Designing an antibody Fv against bacterial arsenate reductase

The target is a bacterial arsenate reductase, an enzyme that converts arsenate to arsenite. The site in question is a lysine-rich, largely helical surface, with neighbouring loops and a pair of strand phenylalanines.

Target sequence: MLTVYGISNCDTIKKTLNWLKSNQMEFLFHDYKKQGVSRETIENWLSQTDWTTLVNKAGTTFKALSDEQKAAIVDSQSALELMLEKPSLIKRPVIENSGKIVKIGWKPEGL

Starting Fv: VH: EVQLEQSGAELMKPGASVKISCKATGYTFEDHRIEWIKQRPGHSLEWIGEIWPFVGVIYYNEKVKGKVTFTADASSNTAYMQLSSLTSEDSAVYYCARDDKYIDYWGQGTTLTVSS VL: DIELTQSPATLSVTPGDSVSLSCRASQSVDNYLHWYQQKSHESPRLLIKYATTLQSGIPSRFSGSGSGTDFTLSINSVETEDFGVYFCQQSERLPYTFGGGTKLDIK

Predicted starting complex, target first:
């Protein structure tokens, strides 16, 4: 069972979900801006990938951080705390299959 | 053109249940979320929750959890809100509204009056 | 919950006047702030989306500005059809919330 994490009003997420549906793949959708995201979920991701892969440094949420806030993000633990506080910093989508990351970002190839 | 047509006014007694409908035309029903909003005279607009028919995802305002149930029927392009255990505080105008990235179209509203 | 505080509560003006309506958020909503107009006995109508973007079909005398916590809806040269109540709404965080409204009255 695939779980797609993202933000429901994002065009990339709609493209991802449409692609999964048209390929007859079953999935659950988790809007991490609306529902939030648990510490356990982010910790599971950080056990599988580097925090620099999860943080969306190109987005407006990251660019709006103060210089002090940006300087505080130095490791997986500080990144974890910031992603819990501001879920919009998390790249989208994050796609899991039974807890294992299978995709970060929208790339239809390889699913 | 986009239209959201709501069911007509309801006069109910305390303790009853009511189901308000919202029929969508002029767009692909499942591609947009439907927001439900309450307006009491002299009060601000209050968000009740949303349903996204495409994936069956529903979010309720915590203040109304247990009071409302959302459903949607893609075959008739209709969203529904059921209110249970009605009290006088449920007397209001209820709107459905279409949302993709922002709320852009509103239904005409359904007036609910709960009185003994 | 993010509280939106609108001011003034009521604004009495003569047609032709220019006005500004304020909406202040209790915490940042970035640009996820939208403005609606509600005339008597009507449903709300979208005027401005994402703080500054005019909705299609809305007269250019309406404009929006601001980001973060402080937002303004401006009406240049108010017309008689503009009288009604104006609401701001944020979509940054659930639950979505609305301001208390500003009533624009003819004087």
């Amino acid at each position: 069972m695939l779980t797609v994490y993202g933000i429901s009003n994002c065009d990339t997420i709609k493209k991802t979900l449409n692609w999964l549906k048209s390929n007859q793949m079953e999935f659950l959708f988790h809007d991490y801006k609306k529902q939030g995201v648990s510490r356990e979920t982010i910790e599971n991701w950080l056990s599988q990938t580097d925090w620099t892969t999860l943080v969306n440094k190109a987005g407006t949420t990251f660019k709006a951080l103060s210089d002090e806030q940006k300087a505080a993000i130095v490791d997986s633990q500080s990144a974890l705390e910031l992603m819990l506080e501001k879920p919009s910093l998390i790249k989208r989508p994050v796609i899991e299959n039974s807890g294992k990351i299978v995709k970060i970002g929208w790339k239809p190839e390889g699913l | 053109e986009v239209q959201l047509e709501q069911s007509g006014a309801e006069l109910m007694k305390p303790g009853a249940s009511v189901k308000i409908s919202c029929k969508a035309t002029g767009y692909t029903f499942e591609d947009h979320r439907i927001e439900w909003i309450k307006q009491r005279p002299g009060h601000s607009l209050e968000w009740i929750g949303e349903i996204w028919p495409f994936v069956g995802v529903i979010y309720y305002n915590e203040k109304v959890k247990g009071k409302v149930t959302f459903t949607a029927d893609a075959s008739s392009n209709t969203a529904y809100m059921q209110l249970s255990s009605l009290t006088s505080e449920d007397s209001a105008v209820y709107y459905c509204a279409r949302d993709d990235k922002y709320i852009d179209y509103w239904g005409q509203g359904t007036t609910l009056t709960v009185s003994s | 919950d993010i509280e939106l505080t609108q001011s003034p509560a009521t604004l009495s003006v003569t047609p032709g006047d220019s006005v500004s309506l304020s909406c202040r958020a209790s915490q940042s909503v970035d640009n996820y702030l939208h403005w609606y107009q509600q005339k008597s006995h009507e449903s709300p109508r979208l005027l401005i989306k994402y703080a500054t973007t005019l909705q299609s079909g809305i007269p250019s005398r309406f404009s929006g500005s601001g980001s973060g916590t402080d937002f303004t809806l401006s009406i240049n040269s108010v017309e008689t059809e503009d009288f009604g109540v104006y609401f701001c709404q944020q979509s940054e965080r659930l639950p979505y919330t609305f301001g208390g409204g500003t009533k624009l009255d003819i004087k």

All structures and outcomes here are computed rather than measured, so each change in binding is a prediction. Numbering is sequential along each chain, not by an antibody scheme. Antibody residues are marked VH or VL, and unmarked residues belong to the target. Each mutant is compared with the parent sequence, meaning the best design up to that point.

1. VH W52F/K101L underperforms the starting Fv by a wide margin in silico. In the parent sequence, VH W52 in CDR-H2 rests against S8, K14, L17 and F29, while VH K101 in CDR-H3 touches N9 and forms a salt bridge with D11. The mutant cannot be placed reliably on the target, and the effects of the smaller ring and the lost charge cannot be separated.

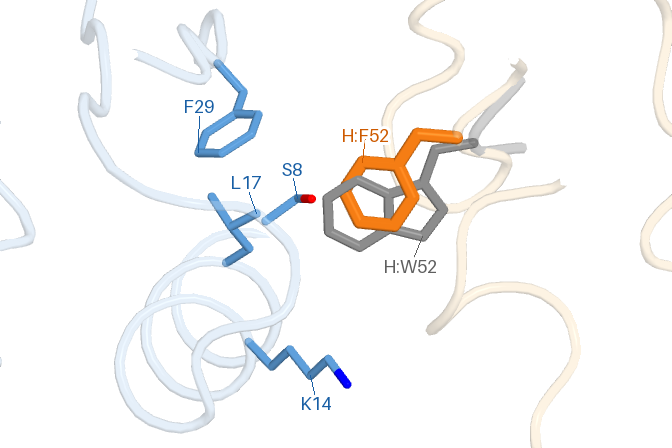
VH W52F beside target S8, K14, L17 and F29, with the old side chain in gray, the new one in orange and target residues in blue. In every panel, a dashed line is a polar contact in that particular model; the discussion ignores those that don't recur across predictions.

2. VH W52V with VL D30L/Y32W/L94D underperforms in silico. Besides shrinking VH W52, it alters VL Y32, which grazes K33, and VL L94, which lies against K34. VL D30 has no consistent contact to lose. No dependable complex emerges, so the cause stays open.

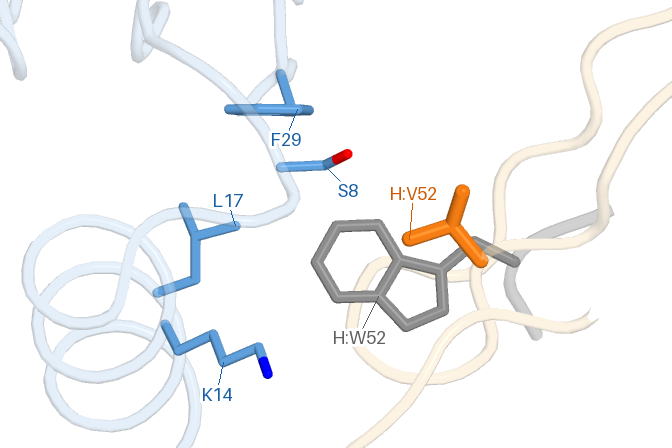
VH W52V with target S8, K14, L17 and F29.

3. With VL Y32R alone, the Fv underperforms in silico. The CDR-L1 tyrosine only brushes K33, but arginine would bring a positive charge near that lysine. Repulsion is plausible, though the mutant's placement is too uncertain to confirm it.

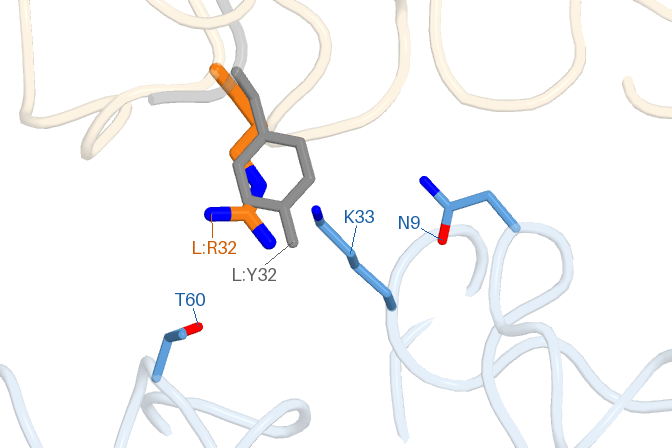
VL Y32R near target N9, K33 and T60.

4. VH F54S underperforms the parent sequence in silico. This CDR-H2 phenylalanine covers the helical residues L17, N18 and K21, with a backbone hydrogen bond to K21. The mutant has no reliable binding geometry, but serine probably offers too little nonpolar surface for this patch.

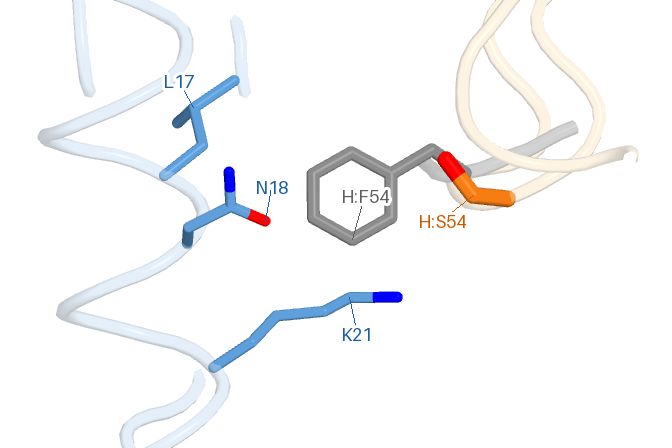
VH F54S overlaid on the parent pose, with target L17, N18 and K21.

5. Combining VH F54Y/Y59N/D100T with VL L94E underperforms severely in silico. All the replaced residues are in contact: VH F54 with the helix, VH Y59 with K34 and Q35, VH D100 with K14 through a salt bridge, and VL L94 with K34. Without a trustworthy model of the mutant, no single substitution can be blamed.

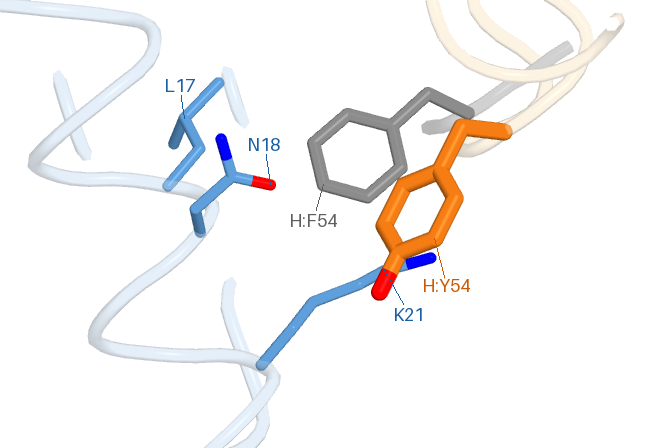
VH F54Y superimposed on the parent pose, beside target L17, N18 and K21.

6. VH R33I outperforms in silico and becomes the parent sequence. The CDR-H1 arginine hydrogen-bonds to S8 but holds its positive charge close to K34. Isoleucine only skims S8, N9 and K34, and VH D99 gains a hydrogen bond to N9. Relief of charge repulsion likely outweighs the lost bond.

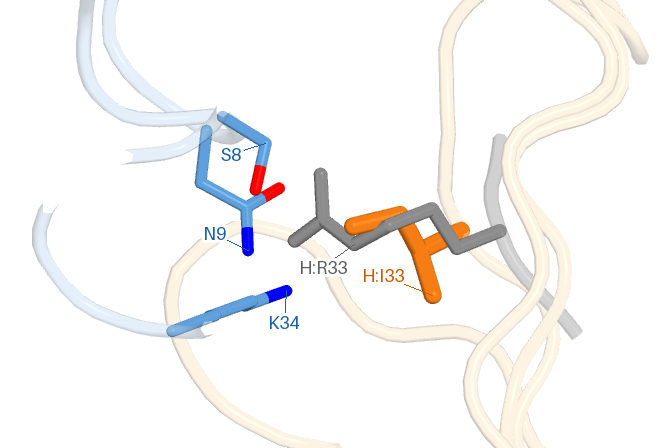
VH R33I among target S8, N9 and K34.

7. In silico, VH E50W underperforms heavily. The CDR-H2 glutamate lies against K34 and forms a salt bridge with it. The mutant's position is unresolved, but tryptophan removes the complementary charge and adds bulk, either of which could be costly.

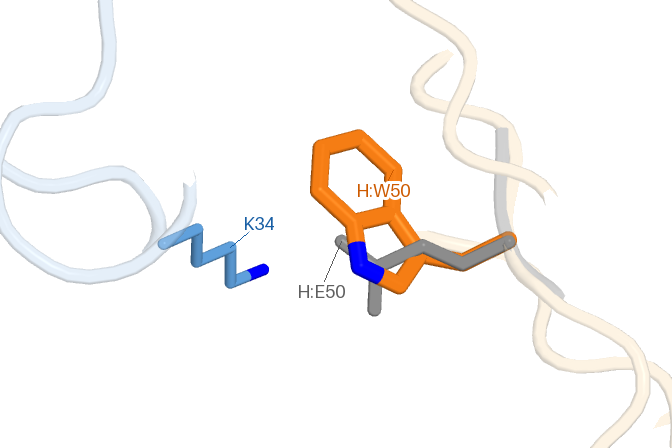
VH E50W laid over the parent pose, next to target K34.

8. VH D100L also underperforms by a large margin in silico. The CDR-H3 aspartate pairs with K14, whereas leucine can neither offset that charge nor accept a side-chain hydrogen bond. K14 probably needs a polar partner, although there is no dependable mutant structure to check.

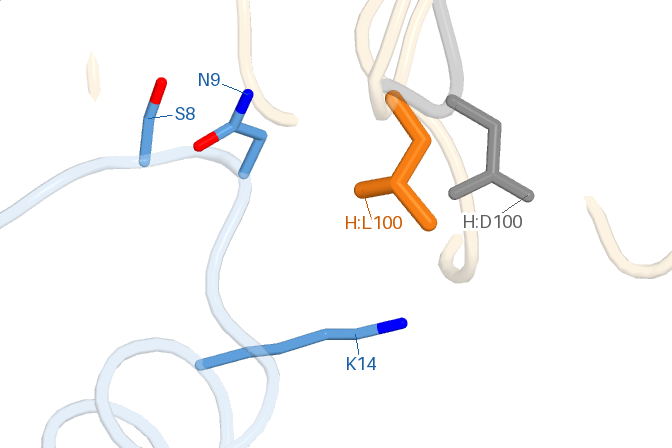
VH D100L with target S8, N9 and K14.

9. VH D99R plus VL Y32L/L94M/Y96I strongly underperforms in silico. In the parent sequence, VH D99 hydrogen-bonds to N9, VL Y32 now rests on K33, VL L94 meets K34, and VL Y96 grazes that same lysine. Turning an acid into a base near so many lysines may hurt, but the substitutions are confounded and the new contacts uncertain.

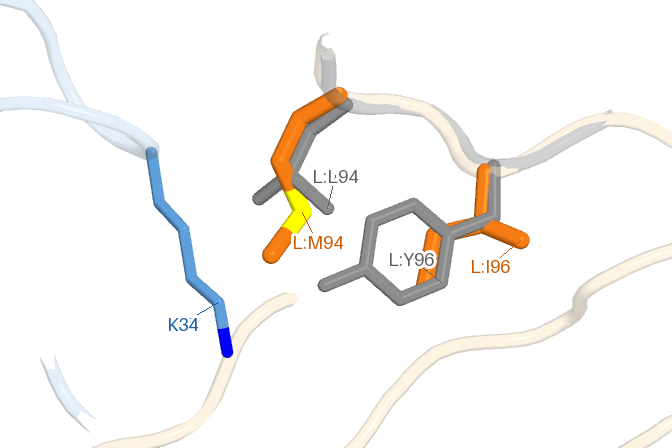
VL L94M/Y96I overlaid on the parent pose, with target K34.

10. The VH F54P mutant underperforms in silico. Where phenylalanine spans L17, N18 and K21, proline makes only glancing contact with K21. Lost coverage of the helix is the likely cost, consistent with the serine result.

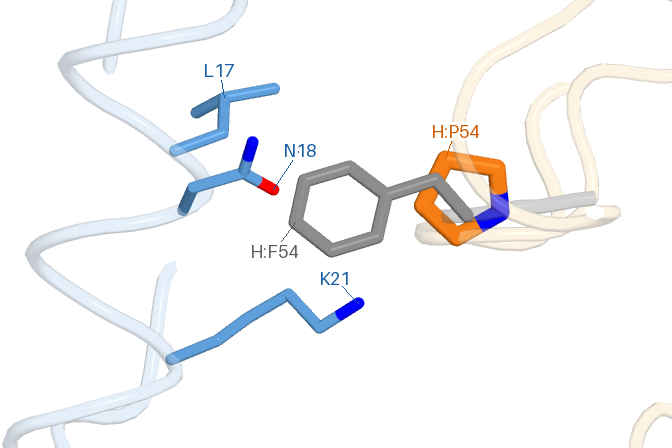
VH F54P facing target L17, N18 and K21.

11. VH I33Y greatly underperforms in silico. Isoleucine sits lightly beside S8, N9 and K34, and a rigid aromatic ring may not fit there. Crowding remains an inference, since the mutant finds no convincing placement.

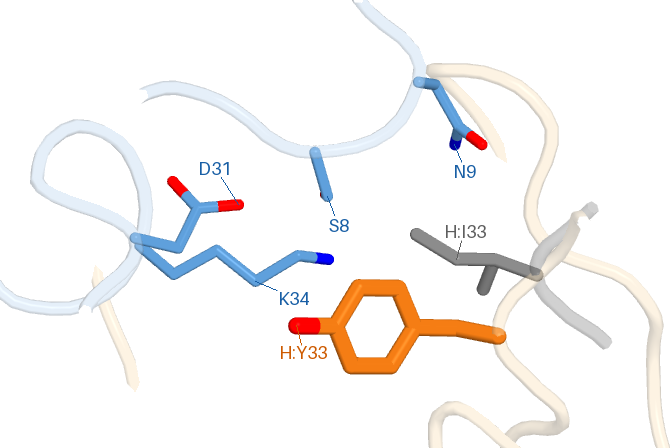
VH I33Y near target S8, N9, D31 and K34.

12. VH F54L outperforms by a wide margin in silico and is carried forward. Leucine keeps the contact with N18, and although it no longer packs against L17 and K21, it makes a backbone hydrogen bond to K21. Nearby, VH D31 gains a hydrogen bond to N18 and VH V55 reaches F29. A smaller, still hydrophobic side chain may let both loops settle more snugly.

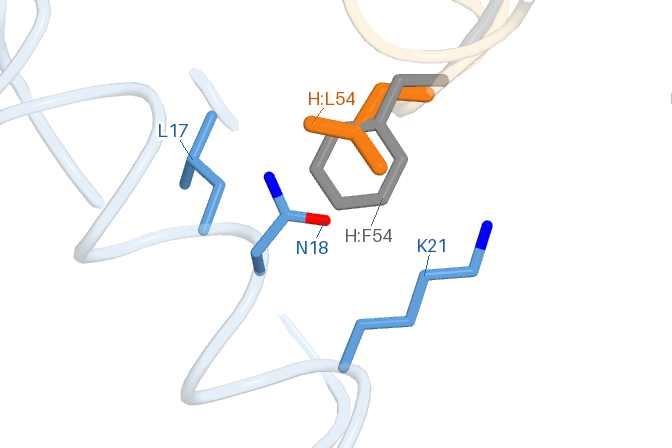
VH F54L facing target L17, N18 and K21.

13. VL N31D roughly matches the parent sequence in silico and is not kept. Neither residue at this CDR-L1 position engages the target consistently, suggesting that extra negative charge does little without a partner in reach.

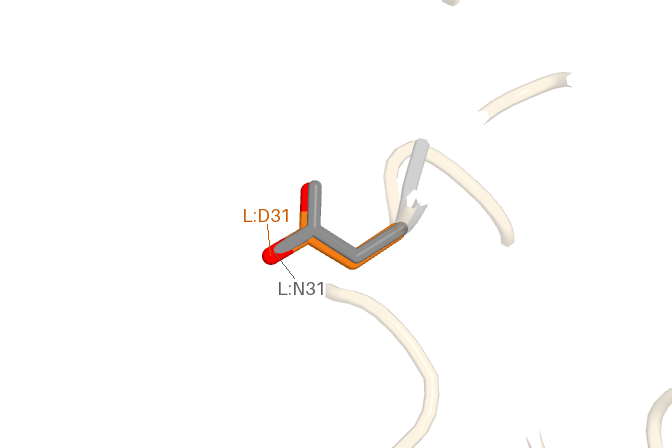
VL N31D, with no target residue close enough to draw.

14. Together, VH H32S/W52F outperform in silico, and both substitutions are kept. Serine gives up the histidine's hydrogen bond to K14, while VH D31 gains a backbone hydrogen bond to that lysine. VH F52 retains S8, L17 and F29 but no longer lies against K14. Neither substitution can be credited alone. Still, phenylalanine is tolerated here, which casts suspicion on VH K101L in mutant 1, albeit in a different background.

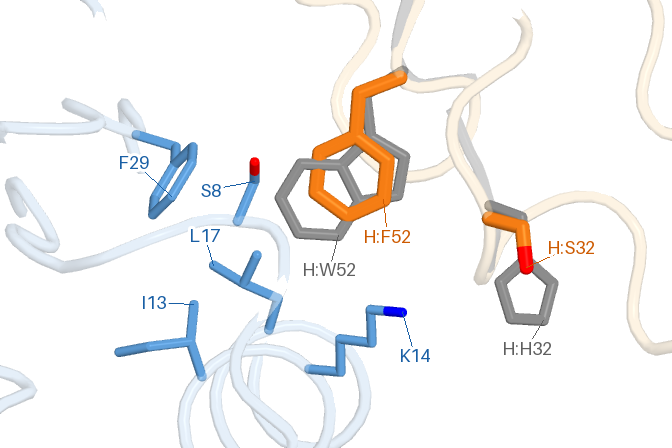
VH H32S/W52F with target S8, I13, K14, L17 and F29.

15. VH V55I with VL Q55E comes out about level in silico, so the parent sequence stands. Isoleucine covers L17, F27 and F29 just as valine does, and VL position 55 has no steady contact either way. VH F52 loses F29 and VH D100 comes near the like-charged D11, with little net predicted effect.

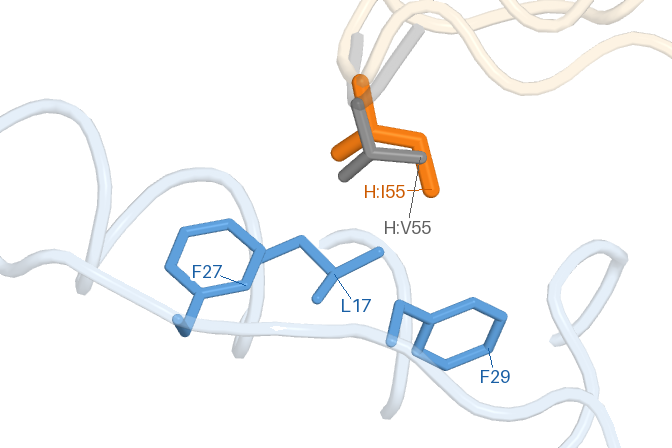
VH V55I against target L17, F27 and F29.

16. VH I33N/V55I underperforms in silico. Asparagine skims S8, N9 and K34 as isoleucine does, while VH I55 keeps F27 and F29 but loses L17. Again VH F52 leaves F29 and VH D100 approaches D11, though VL D30 gains a salt bridge to K86. Comparison with mutant 15 points toward the asparagine without isolating it.

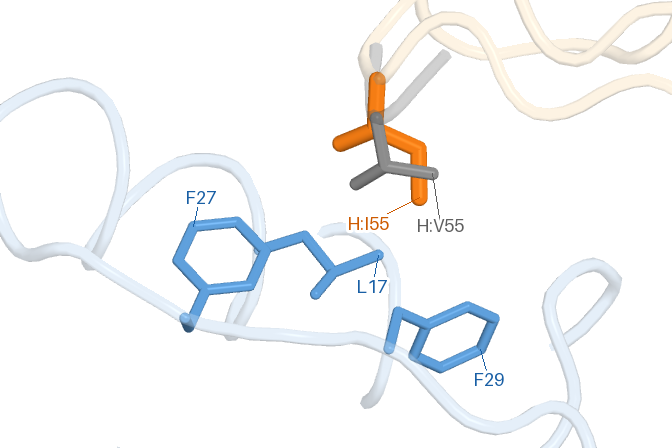
VH V55I in this mutant, beside target L17, F27 and F29.

17. VH V57S/I58T/Y59F/D100N outperforms the parent sequence in silico, and the whole set is kept. VH F59 still lies against K34 and Q35 but lacks the tyrosine's hydrogen bond to Q35. VH N100 replaces the K14 salt bridge with a hydrogen bond. VH S57 loses a faint touch on F29, VH position 58 remains without steady contact, and VH V55 leaves L17. These contacts do not readily explain the gain. One possibility is that neutral asparagine satisfies K14 without repelling D11.

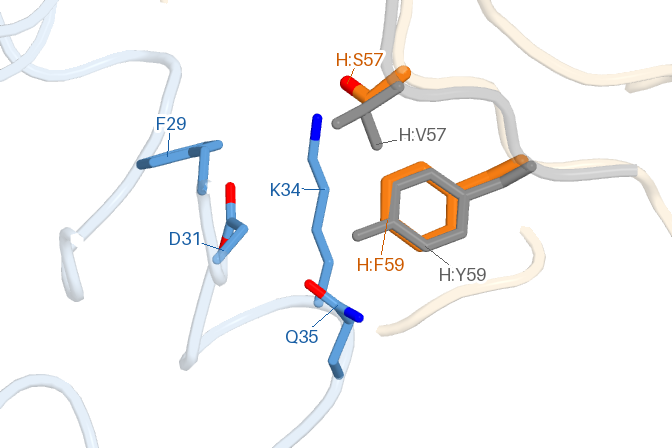
VH V57S/Y59F with target F29, D31, K34 and Q35.

Mutant 17 is the best design overall and far outperforms the starting Fv in silico, with a confidently predicted interface. It carries VH H32S/R33I/W52F/F54L/V57S/I58T/Y59F/D100N and an unchanged VL.

Final Fv: VH: EVQLEQSGAELMKPGASVKISCKATGYTFEDSIIEWIKQRPGHSLEWIGEIFPLVGSTFYNEKVKGKVTFTADASSNTAYMQLSSLTSEDSAVYYCARDNKYIDYWGQGTTLTVSS VL: DIELTQSPATLSVTPGDSVSLSCRASQSVDNYLHWYQQKSHESPRLLIKYATTLQSGIPSRFSGSGSGTDFTLSINSVETEDFGVYFCQQSERLPYTFGGGTKLDIK

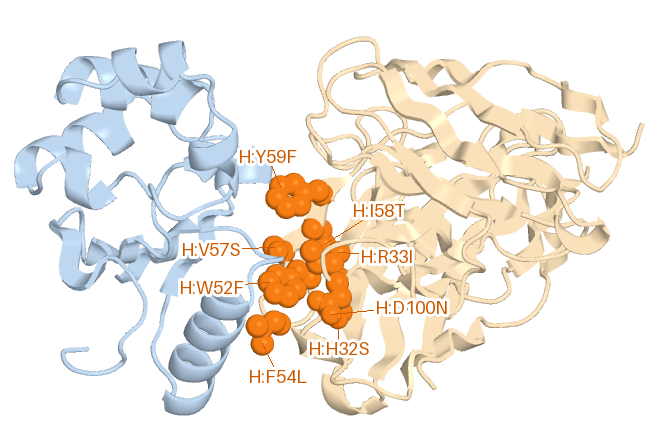
The whole final complex, with the target in pale blue, the Fv in pale orange and side chains that differ from the start as orange spheres.

Against this target, the predictions favor a hydrophobic CDR-H2 patch surrounded by well-placed polar partners. In the patch, VH F52 covers S8 and L17, VH L54 meets L17 and N18, and VH V55 lies on F27 and F29. The clearest individual gains come from medium-sized aliphatic side chains: leucine at VH 54 and isoleucine at VH 33.

Around the patch, the modelled interface pairs acids with lysines: VH E50 with K34, VH E30 with K21 and VL E92 with K33, though the latter two are never varied. VH F59 and VL L94 give K34 nonpolar neighbours, and VL Y32 rests against K33. CDR-H3 supplies polar partners, with VH D99 bonding to N9, VH N100 to K14 and VH K101 pairing with D11.

The predictions argue against arginine at VH 33 or VL 32, next to the target's lysines, and against bulky aromatics at VH 33 or VH 50. They also disfavor serine or proline at VH 54, and a hydrophobic residue at VH 100, where K14 appears to need a polar side chain but not necessarily a charged one.